Reshaping a minibinder for a RES domain protein

The target is a RES domain-containing protein from Bacteroidota, possibly a single domain of it.

Target sequence: MVYRLVNAPYREDISGFGAFLFGGRWNSKGVYALYTFEHISLAALEIVVNFDRGLYSLRMNYYLLTIEVPESPGVQVQPAILKDKWVEDMEYTQFMGDQFLLHRSHLMMRVPSAIIPEESDVLLNPQHPDFKKVKITASRPYGLDNRYLDSGL

The binder, 71 residues long, starts as: MTELIELFEQLEGIYVKGLDEGFDEEEFKKVMKEIKKKIKKVTDPKLKDHFTRHLRIDKAMFKENGLIPYD

Here is the predicted structure of the unmutated complex.
């Protein structure tokens, strides 16, 4: 099981189109990617740390997606194979992720979390043939603490 | 396709600016018109559906935040 937090309009959407539009750490714009996390707490922390309060913060109606991923051989990116200061080099990580996503050889790539290096982000490939077996098994409202996101309440 | 992605980025910028500094209604109308025009030219039905749905959700967020009127 992997986890993802989304705004309410996207509570049934695992297409990876948001990453297609805006890019991510591990994908270039124009490349589909679905970012998920090993733990609910990691998913929440990733939103909080990466959140620009002026850019994306106005509706706090998050949903927690629980996503079942079929057993499939995956790729694990070990921290030791990454260049020094890879967290600061988006072109580097996007190049690596694009190779995984465009070659479609594996459904899943585990990468080190930029925030908690001992934990993994789980990158899923929507263009892989086995992605049709990826399912949302639960979708529920999830309350982020508004004190962090909106000091005016 | 690169142009359409850039237009959605511009739309996101208009949204954020509208919340913090002020809503540029003229730029919004221009960008919306261009997005609709270019979506019509998308030939892949699945990709066209993804762009169309994302635009609909973005418009709803503009309305819910008072940047444009409800219908």
């Amino acid at each position: 099981m992997v986890y993802r937090l989304v705004n309410a309009p996207y509570r049934e959407d695992i297409s990876g189109f948001g990453a297609f539009l805006f890019g991510g750490r591990w994908n270039s714009k124009g490349v589909y990617a679905l970012y998920t996390f090993e733990h609910i707490s990691l998913a929440a922390l990733e939103i909080v740390v990466n959140f620009d309060r002026g850019l994306y913060s106005l509706r706090m109606n998050y949903y927690l997606l629980t996503i079942e991923v079929p057993e499939s051989p995956g790729v694990q990116v070990q921290p030791a194979i990454l260049k020094d200061k890879w967290v600061e080099d988006m072109e580097y990580t996007q190049f690596m992720g694009d190779q995984f996503l465009l070659h479609r050889s594996h459904l899943m790539m585990r990468v080190p979390s930029a925030i908690i290096p001992e934990e993994s982000d789980v990158l899923l490939n929507p263009q892989h043939p086995d992605f049709k077996k990826v399912k949302i098994t639960a979708s529920r409202p999830y309350g982020l603490d508004n004190r962090y996101l909106d000091s005016g309440l | 396709m690169t142009e359409l992605i850039e237009l959605f980025e511009q739309l996101e910028g208009i949204y954020v600016k509208g919340l913090d500094e002020g809503f540029d209604e003229e730029e919004f109308k221009k960008v919306m018109k261009e997005i609709k025009k270019k979506i019509k030219k998308v030939t892949d039905p699945k990709l066209k559906d993804h762009f169309t749905r994302h635009l609909r959700i973005d418009k709803a967020m503009f309305k819910e935040n008072g940047l444009i009127p409800y219908d």

The site centres on the target's hydrophobic, helical F17, F20, L21 and F22, flanked by loops bearing P9, Y10, D13, K29, Y32 and G54. The binder meets it mainly with its first and third helices. Every structure and effect here is predicted by computer, not measured. Each round alters the current lead, initially the starting design, and replacements carry forward only when they create a new lead.

Round 1. Problem: Could I5K+D20F boost the binder's affinity? Solution: No, predicted binding falls sharply, and the model cannot place the binder reliably. In the first helix, I5 lies against target F20, L21 and K29, while D20 has no lasting contact. Putting a positive charge beside hydrophobic residues and another lysine is a plausible cause, but neither replacement is tested alone.

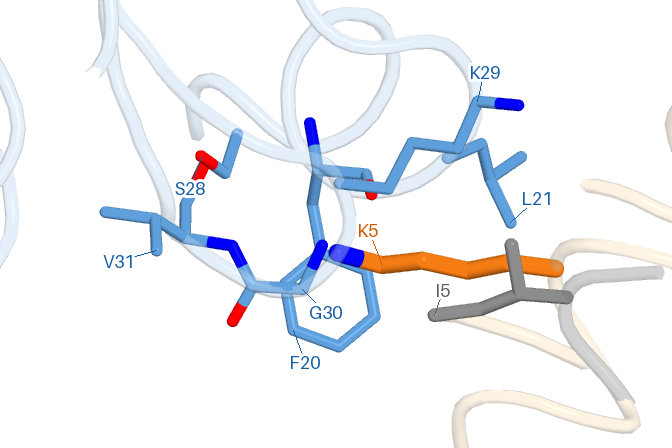
I5K overlaid on the earlier pose near target F20, L21 and K29, with the old side chain gray, the new orange and target residues blue. Each close-up shows one of several predicted models, with close polar atoms joined by dashes; the text follows the consensus of the predictions, so the two can differ.

Round 2. Problem: Does R53N send binding up, down or flat? Solution: Down, by prediction. The binder's R53, in the third helix, forms a salt bridge with target D13. Asparagine, shorter and uncharged, keeps no stable contact, so the lost charge pair probably explains the decline.

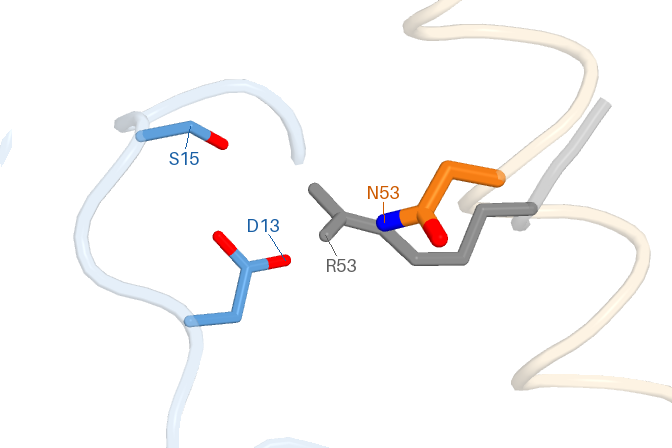
R53N beside target D13 and S15.

Round 3. Problem: Had the binder carried M1F, would it hold on more firmly? Solution: No, it is expected to hold less firmly. The terminal methionine rests on target F20. Phenylalanine keeps that contact and adds target G30, so the contacts do not account for the loss.

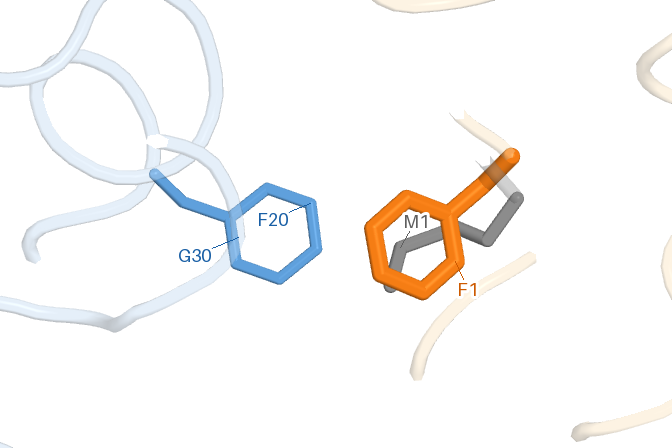
M1F beside target F20 and G30.

Round 4. Problem: Does E9W make a stronger binder, a weaker one, or no change? Solution: A weaker one, as modelled. E9, in the first helix, touches target F22 and forms a salt bridge with target K29. Tryptophan touches both and hydrogen-bonds to the target's L21 backbone, but gives up the charge pair. Binder H54 also loses its hydrogen bond to target Y10. The new contacts apparently do not repay the losses.

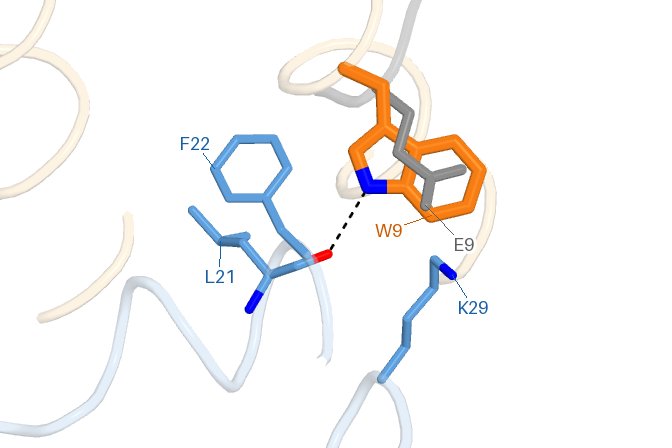
E9W among target L21, F22 and K29.

Round 5. Problem: Could I57L improve affinity? Solution: Yes, predicted binding rises, and this becomes the current lead. Both side chains meet target P9 and Y10 from the third helix. Binder Y15, A60 and M61 now reach target M60, P9 and N7 respectively, although H54 loses its hydrogen bond to target Y10. Leucine branches farther from the backbone and favors helices, which may let the binder settle closer.

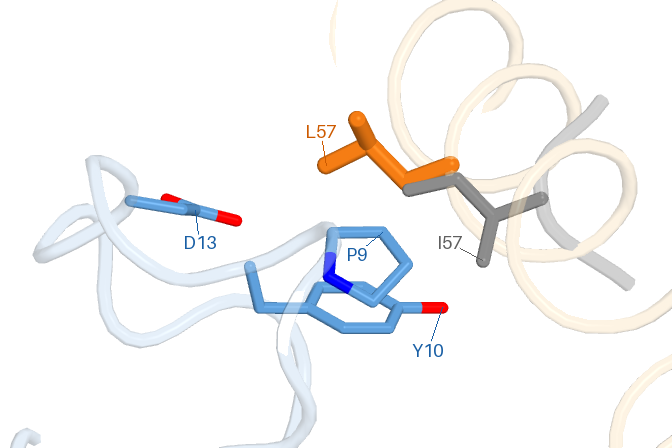
I57L beside target P9, Y10 and D13.

Round 6. Problem: Up, down or flat for L19V? Solution: Up in the model, making a new lead. L19, in the first helix, touches target R59, whereas the smaller valine has no regular partner. Binder L57 also leaves target P9. These lost contacts offer no clear reason for the gain.

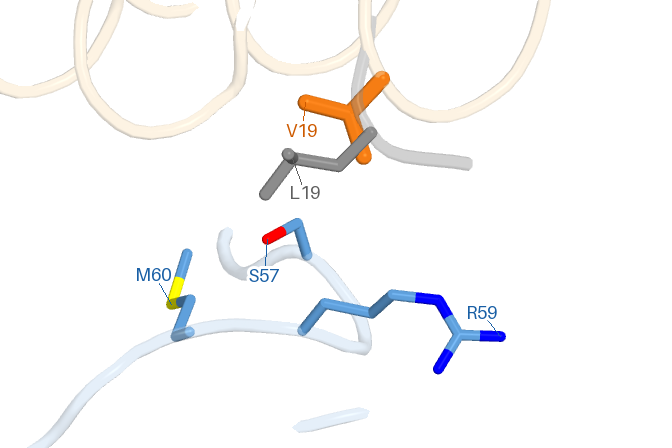
L19V near target S57, R59 and M60.

Round 7. Problem: Would the binder grip more firmly with L47M+F51Y? Solution: No, far less firmly, by prediction. Both positions lie in the third helix. Methionine keeps leucine's contact with target F20 and adds F17, while tyrosine, like phenylalanine, meets target F17 and L21. Binder M1 loses target F20, and D58 gains a backbone hydrogen bond with target Y10. This round alone cannot apportion the drop.

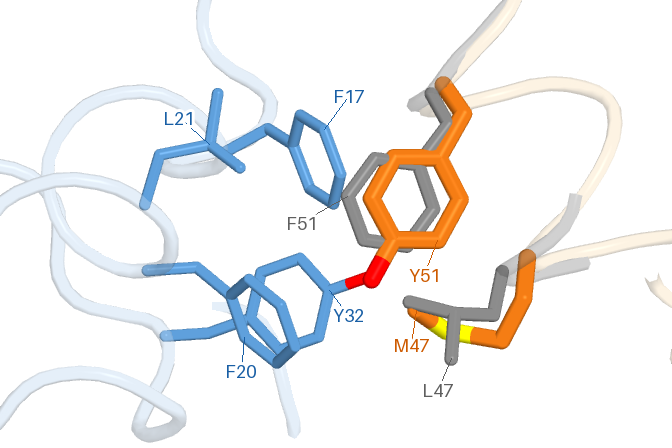
L47M+F51Y among target F17, F20, L21 and Y32.

Round 8. Problem: Is L47N a stronger binder, a weaker one, or unchanged? Solution: Much weaker, as computed. Asparagine trades leucine's contact with target F20 for a hydrogen bond to target Y32. A polar amide seems a poor substitute beside the aromatic ring, and since methionine also appears in a weak variant, leucine's shape may matter too.

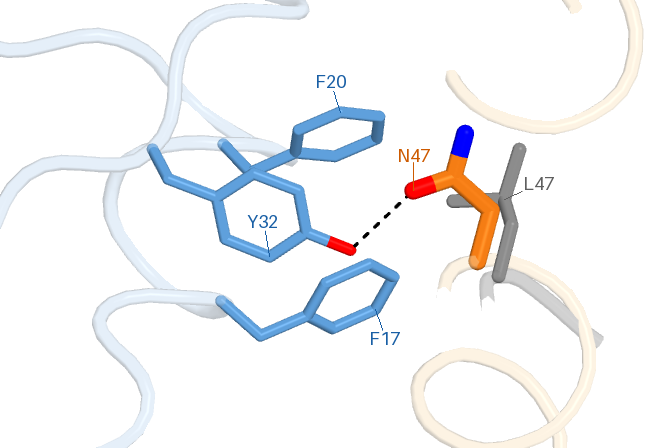
L47N among target F17, F20 and Y32.

Round 9. Problem: Could F51Y by itself boost binding? Solution: No, predicted binding stays level. The ring still lies against target F17 and L21, so the added hydroxyl appears tolerated. The large drop in round 7 therefore points to L47M, alone or in combination with the tyrosine.

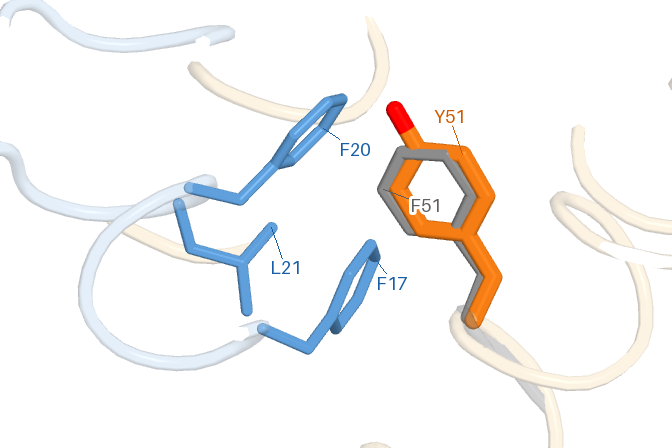
F51Y beside target F17, F20 and L21.

Round 10. Problem: Does V16I+H50N move binding up, down or flat? Solution: Flat, in the prediction. In the first helix, isoleucine reaches target L55, where V16 has no consistent contact in this lead. In the third, asparagine preserves histidine's contact with target F17 and hydrogen bond to Y32, but no longer nestles against that tyrosine. Both replacements may be neutral, or they may cancel.

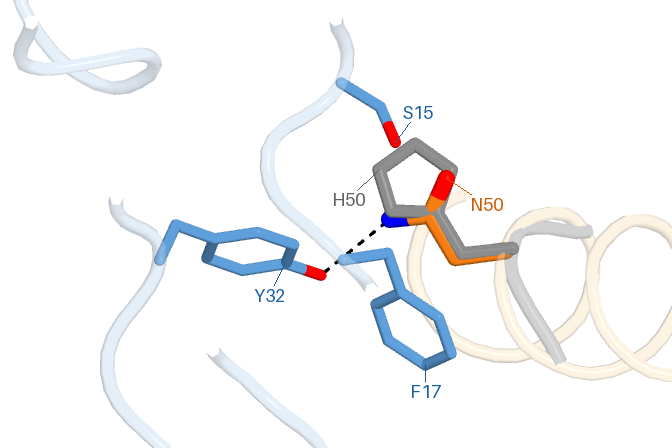
H50N beside target S15, F17 and Y32.

Round 11. Problem: With F8L, would the binder hold more tightly? Solution: No, the modelled hold is far weaker. F8, in the first helix, leans on target L21. Leucine keeps L21 and adds F22, and other contacts form elsewhere, though binder L57 loses target D13. Contacts alone explain little here; the larger ring may fill space or brace the binder's helices in a way leucine cannot.

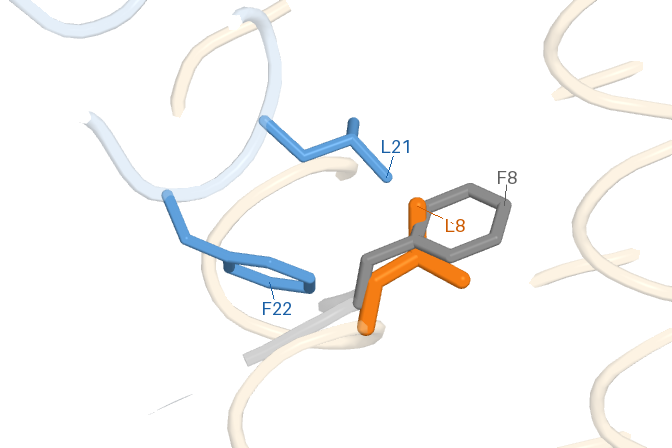
F8L beside target L21 and F22.

Round 12. Problem: Stronger, weaker or no change with E64D? Solution: Weaker, by prediction. E64, late in the third helix, rests against target P9. Aspartate has the same charge but is one carbon shorter and only grazes the proline, suggesting that reach matters here.

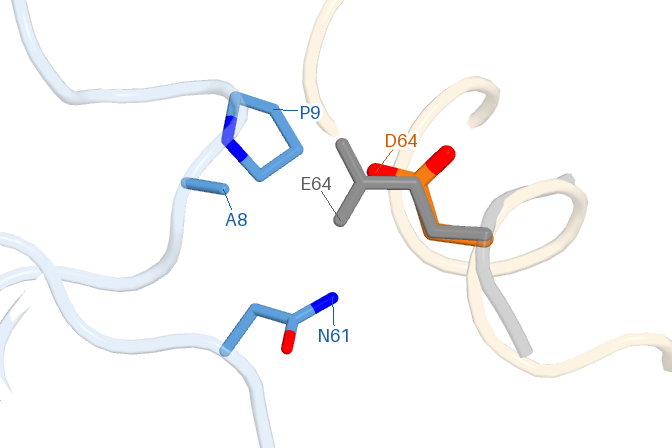
E64D near target A8, P9 and N61.

Round 13. Problem: Could E9N+L47Y raise affinity? Solution: No, predicted binding drops steeply, with no dependable pose. Asparagine removes the charge that pairs with target K29, and a bulky tyrosine replaces the leucine against target F20. Earlier rounds suggest both positions are sensitive, so either could be responsible.

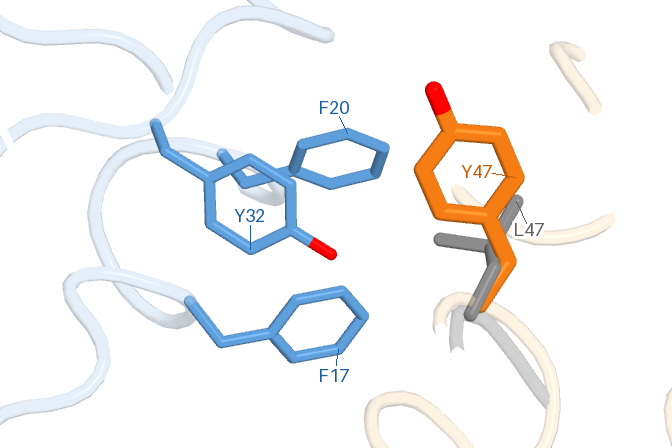
L47Y overlaid on the earlier pose near target F17, F20 and Y32.

Round 14. Problem: Up, down or flat for D58N+A60G? Solution: Down, as modelled. In the third helix, asparagine keeps aspartate's hydrogen bond to target Y10 and adds one involving backbone. Glycine nearly loses alanine's contact with target P9 and tends to loosen helices. That makes A60G the likelier cause, though it is not isolated.

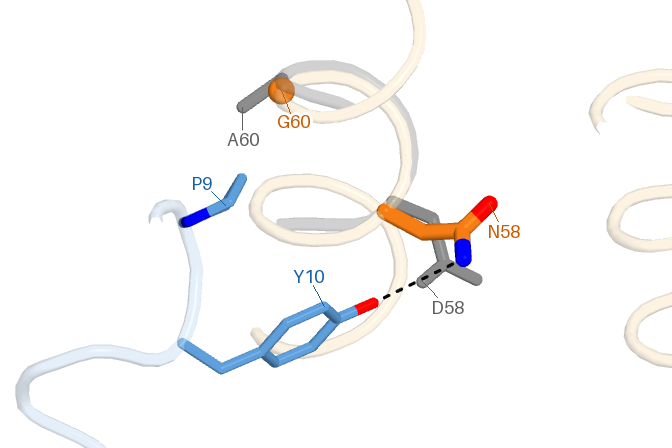
D58N+A60G beside target P9 and Y10.

Round 15. Problem: Would V16W give a firmer grip? Solution: No, the expected grip is about as firm as before. Valine has no persistent contact, while tryptophan stretches to the target's R53, Y56 and M60. Covering more surface at this edge apparently adds little.

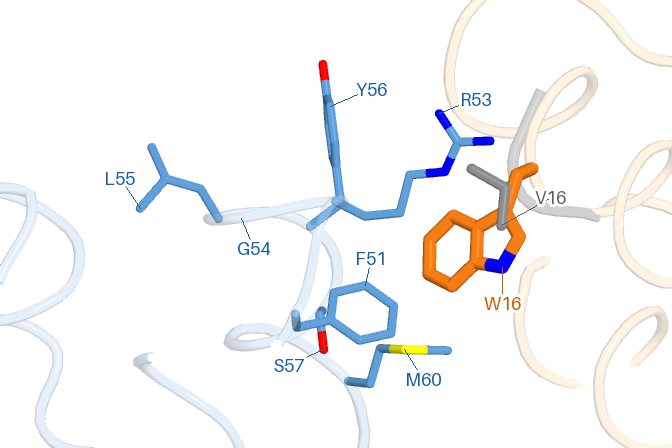
V16W near target R53, Y56 and M60.

Round 16. Problem: Does E9H+D20N make a stronger binder, a weaker one, or no change? Solution: Stronger, by prediction, and it becomes the current lead. Histidine gives up the salt bridge but touches target F22 and K29 and hydrogen-bonds to the target's L21 backbone. N20 just brushes target G54, where aspartate had no stable contact. Binder E12 and L47 gain target L55 and F17 respectively. Tryptophan made the same backbone bond and fared worse, so histidine's compactness may help, but the gain belongs to the pair.

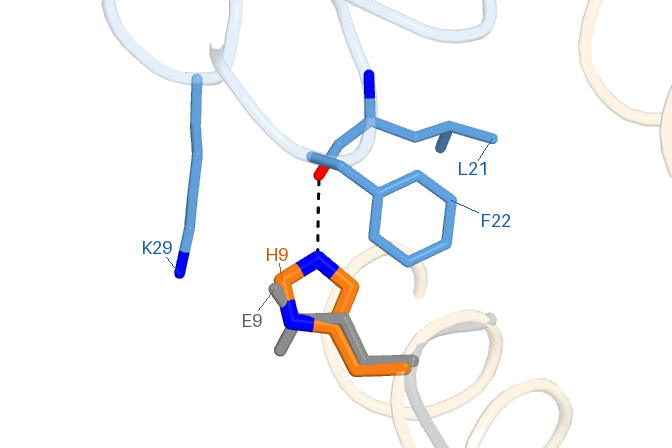
E9H among target L21, F22 and K29.

Round 17. Problem: Could H9I boost binding? Solution: No, predicted binding declines. Isoleucine still touches target F22 and K29, but its side chain cannot hydrogen-bond to the L21 backbone. Binder E12, V16 and L47 also lose contacts. This position seems to prefer a suitably sized polar group to a purely hydrophobic one.

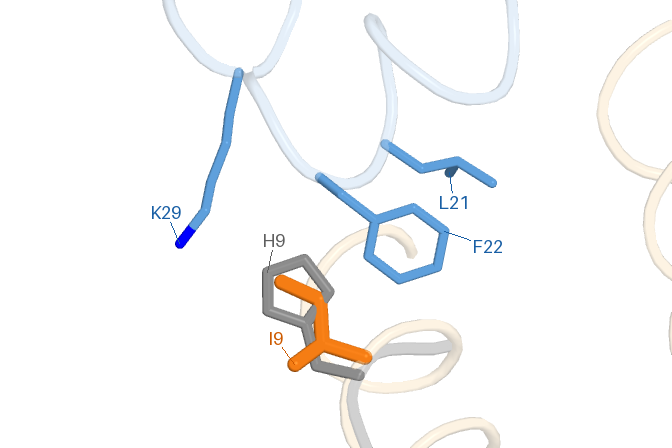
H9I among target L21, F22 and K29.

Round 18. Problem: Is binding up, down or flat with E12Q? Solution: Flat, as computed. From the first helix, glutamate and glutamine both lie against target F22 and L55. Their shared length probably matters more than the charge.

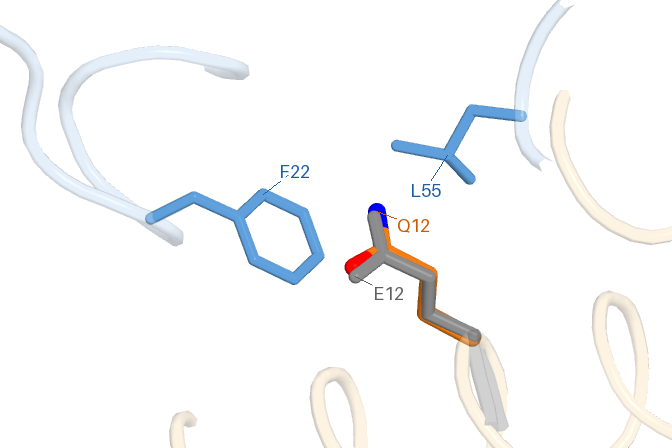
E12Q beside target F22 and L55.

The best design overall is the round 16 lead, carrying E9H+L19V+D20N+I57L. It is predicted to bind far better than the start, with a confidently modelled interface.

Final sequence: MTELIELFHQLEGIYVKGVNEGFDEEEFKKVMKEIKKKIKKVTDPKLKDHFTRHLRLDKAMFKENGLIPYD

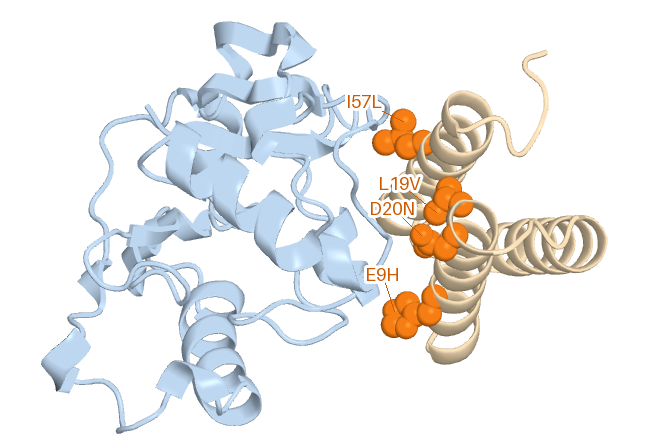
The whole final complex, with the target pale blue, the binder pale orange and side chains that differ from the start as orange spheres.

For this target, the predictions favor a closely fitted hydrophobic cover over its F17, F20 and L21. On the binder, that means phenylalanine at 8, leucine at 47, phenylalanine or tyrosine at 51, methionine at 1 and probably isoleucine at 5, with H54 alongside. Against target P9 and Y10, they favor leucine at 57, the reach of glutamate at 64 and probably alanine at 60.

The favored polar contacts are binder R53 with target D13, and binder H9, introduced with N20, with the target's L21 backbone. Hydrogen bonds from binder H50 and D58 to target Y32 and Y10 are present, though their worth is untested. Binder positions 12 and 16 look tolerant, and valine outperforms leucine at 19 for unclear reasons.

The predictions argue against shrinking F8, replacing L47, removing the charge at 53, or placing tryptophan or isoleucine at 9. They also warn against choosing a side chain simply because it touches more of the target.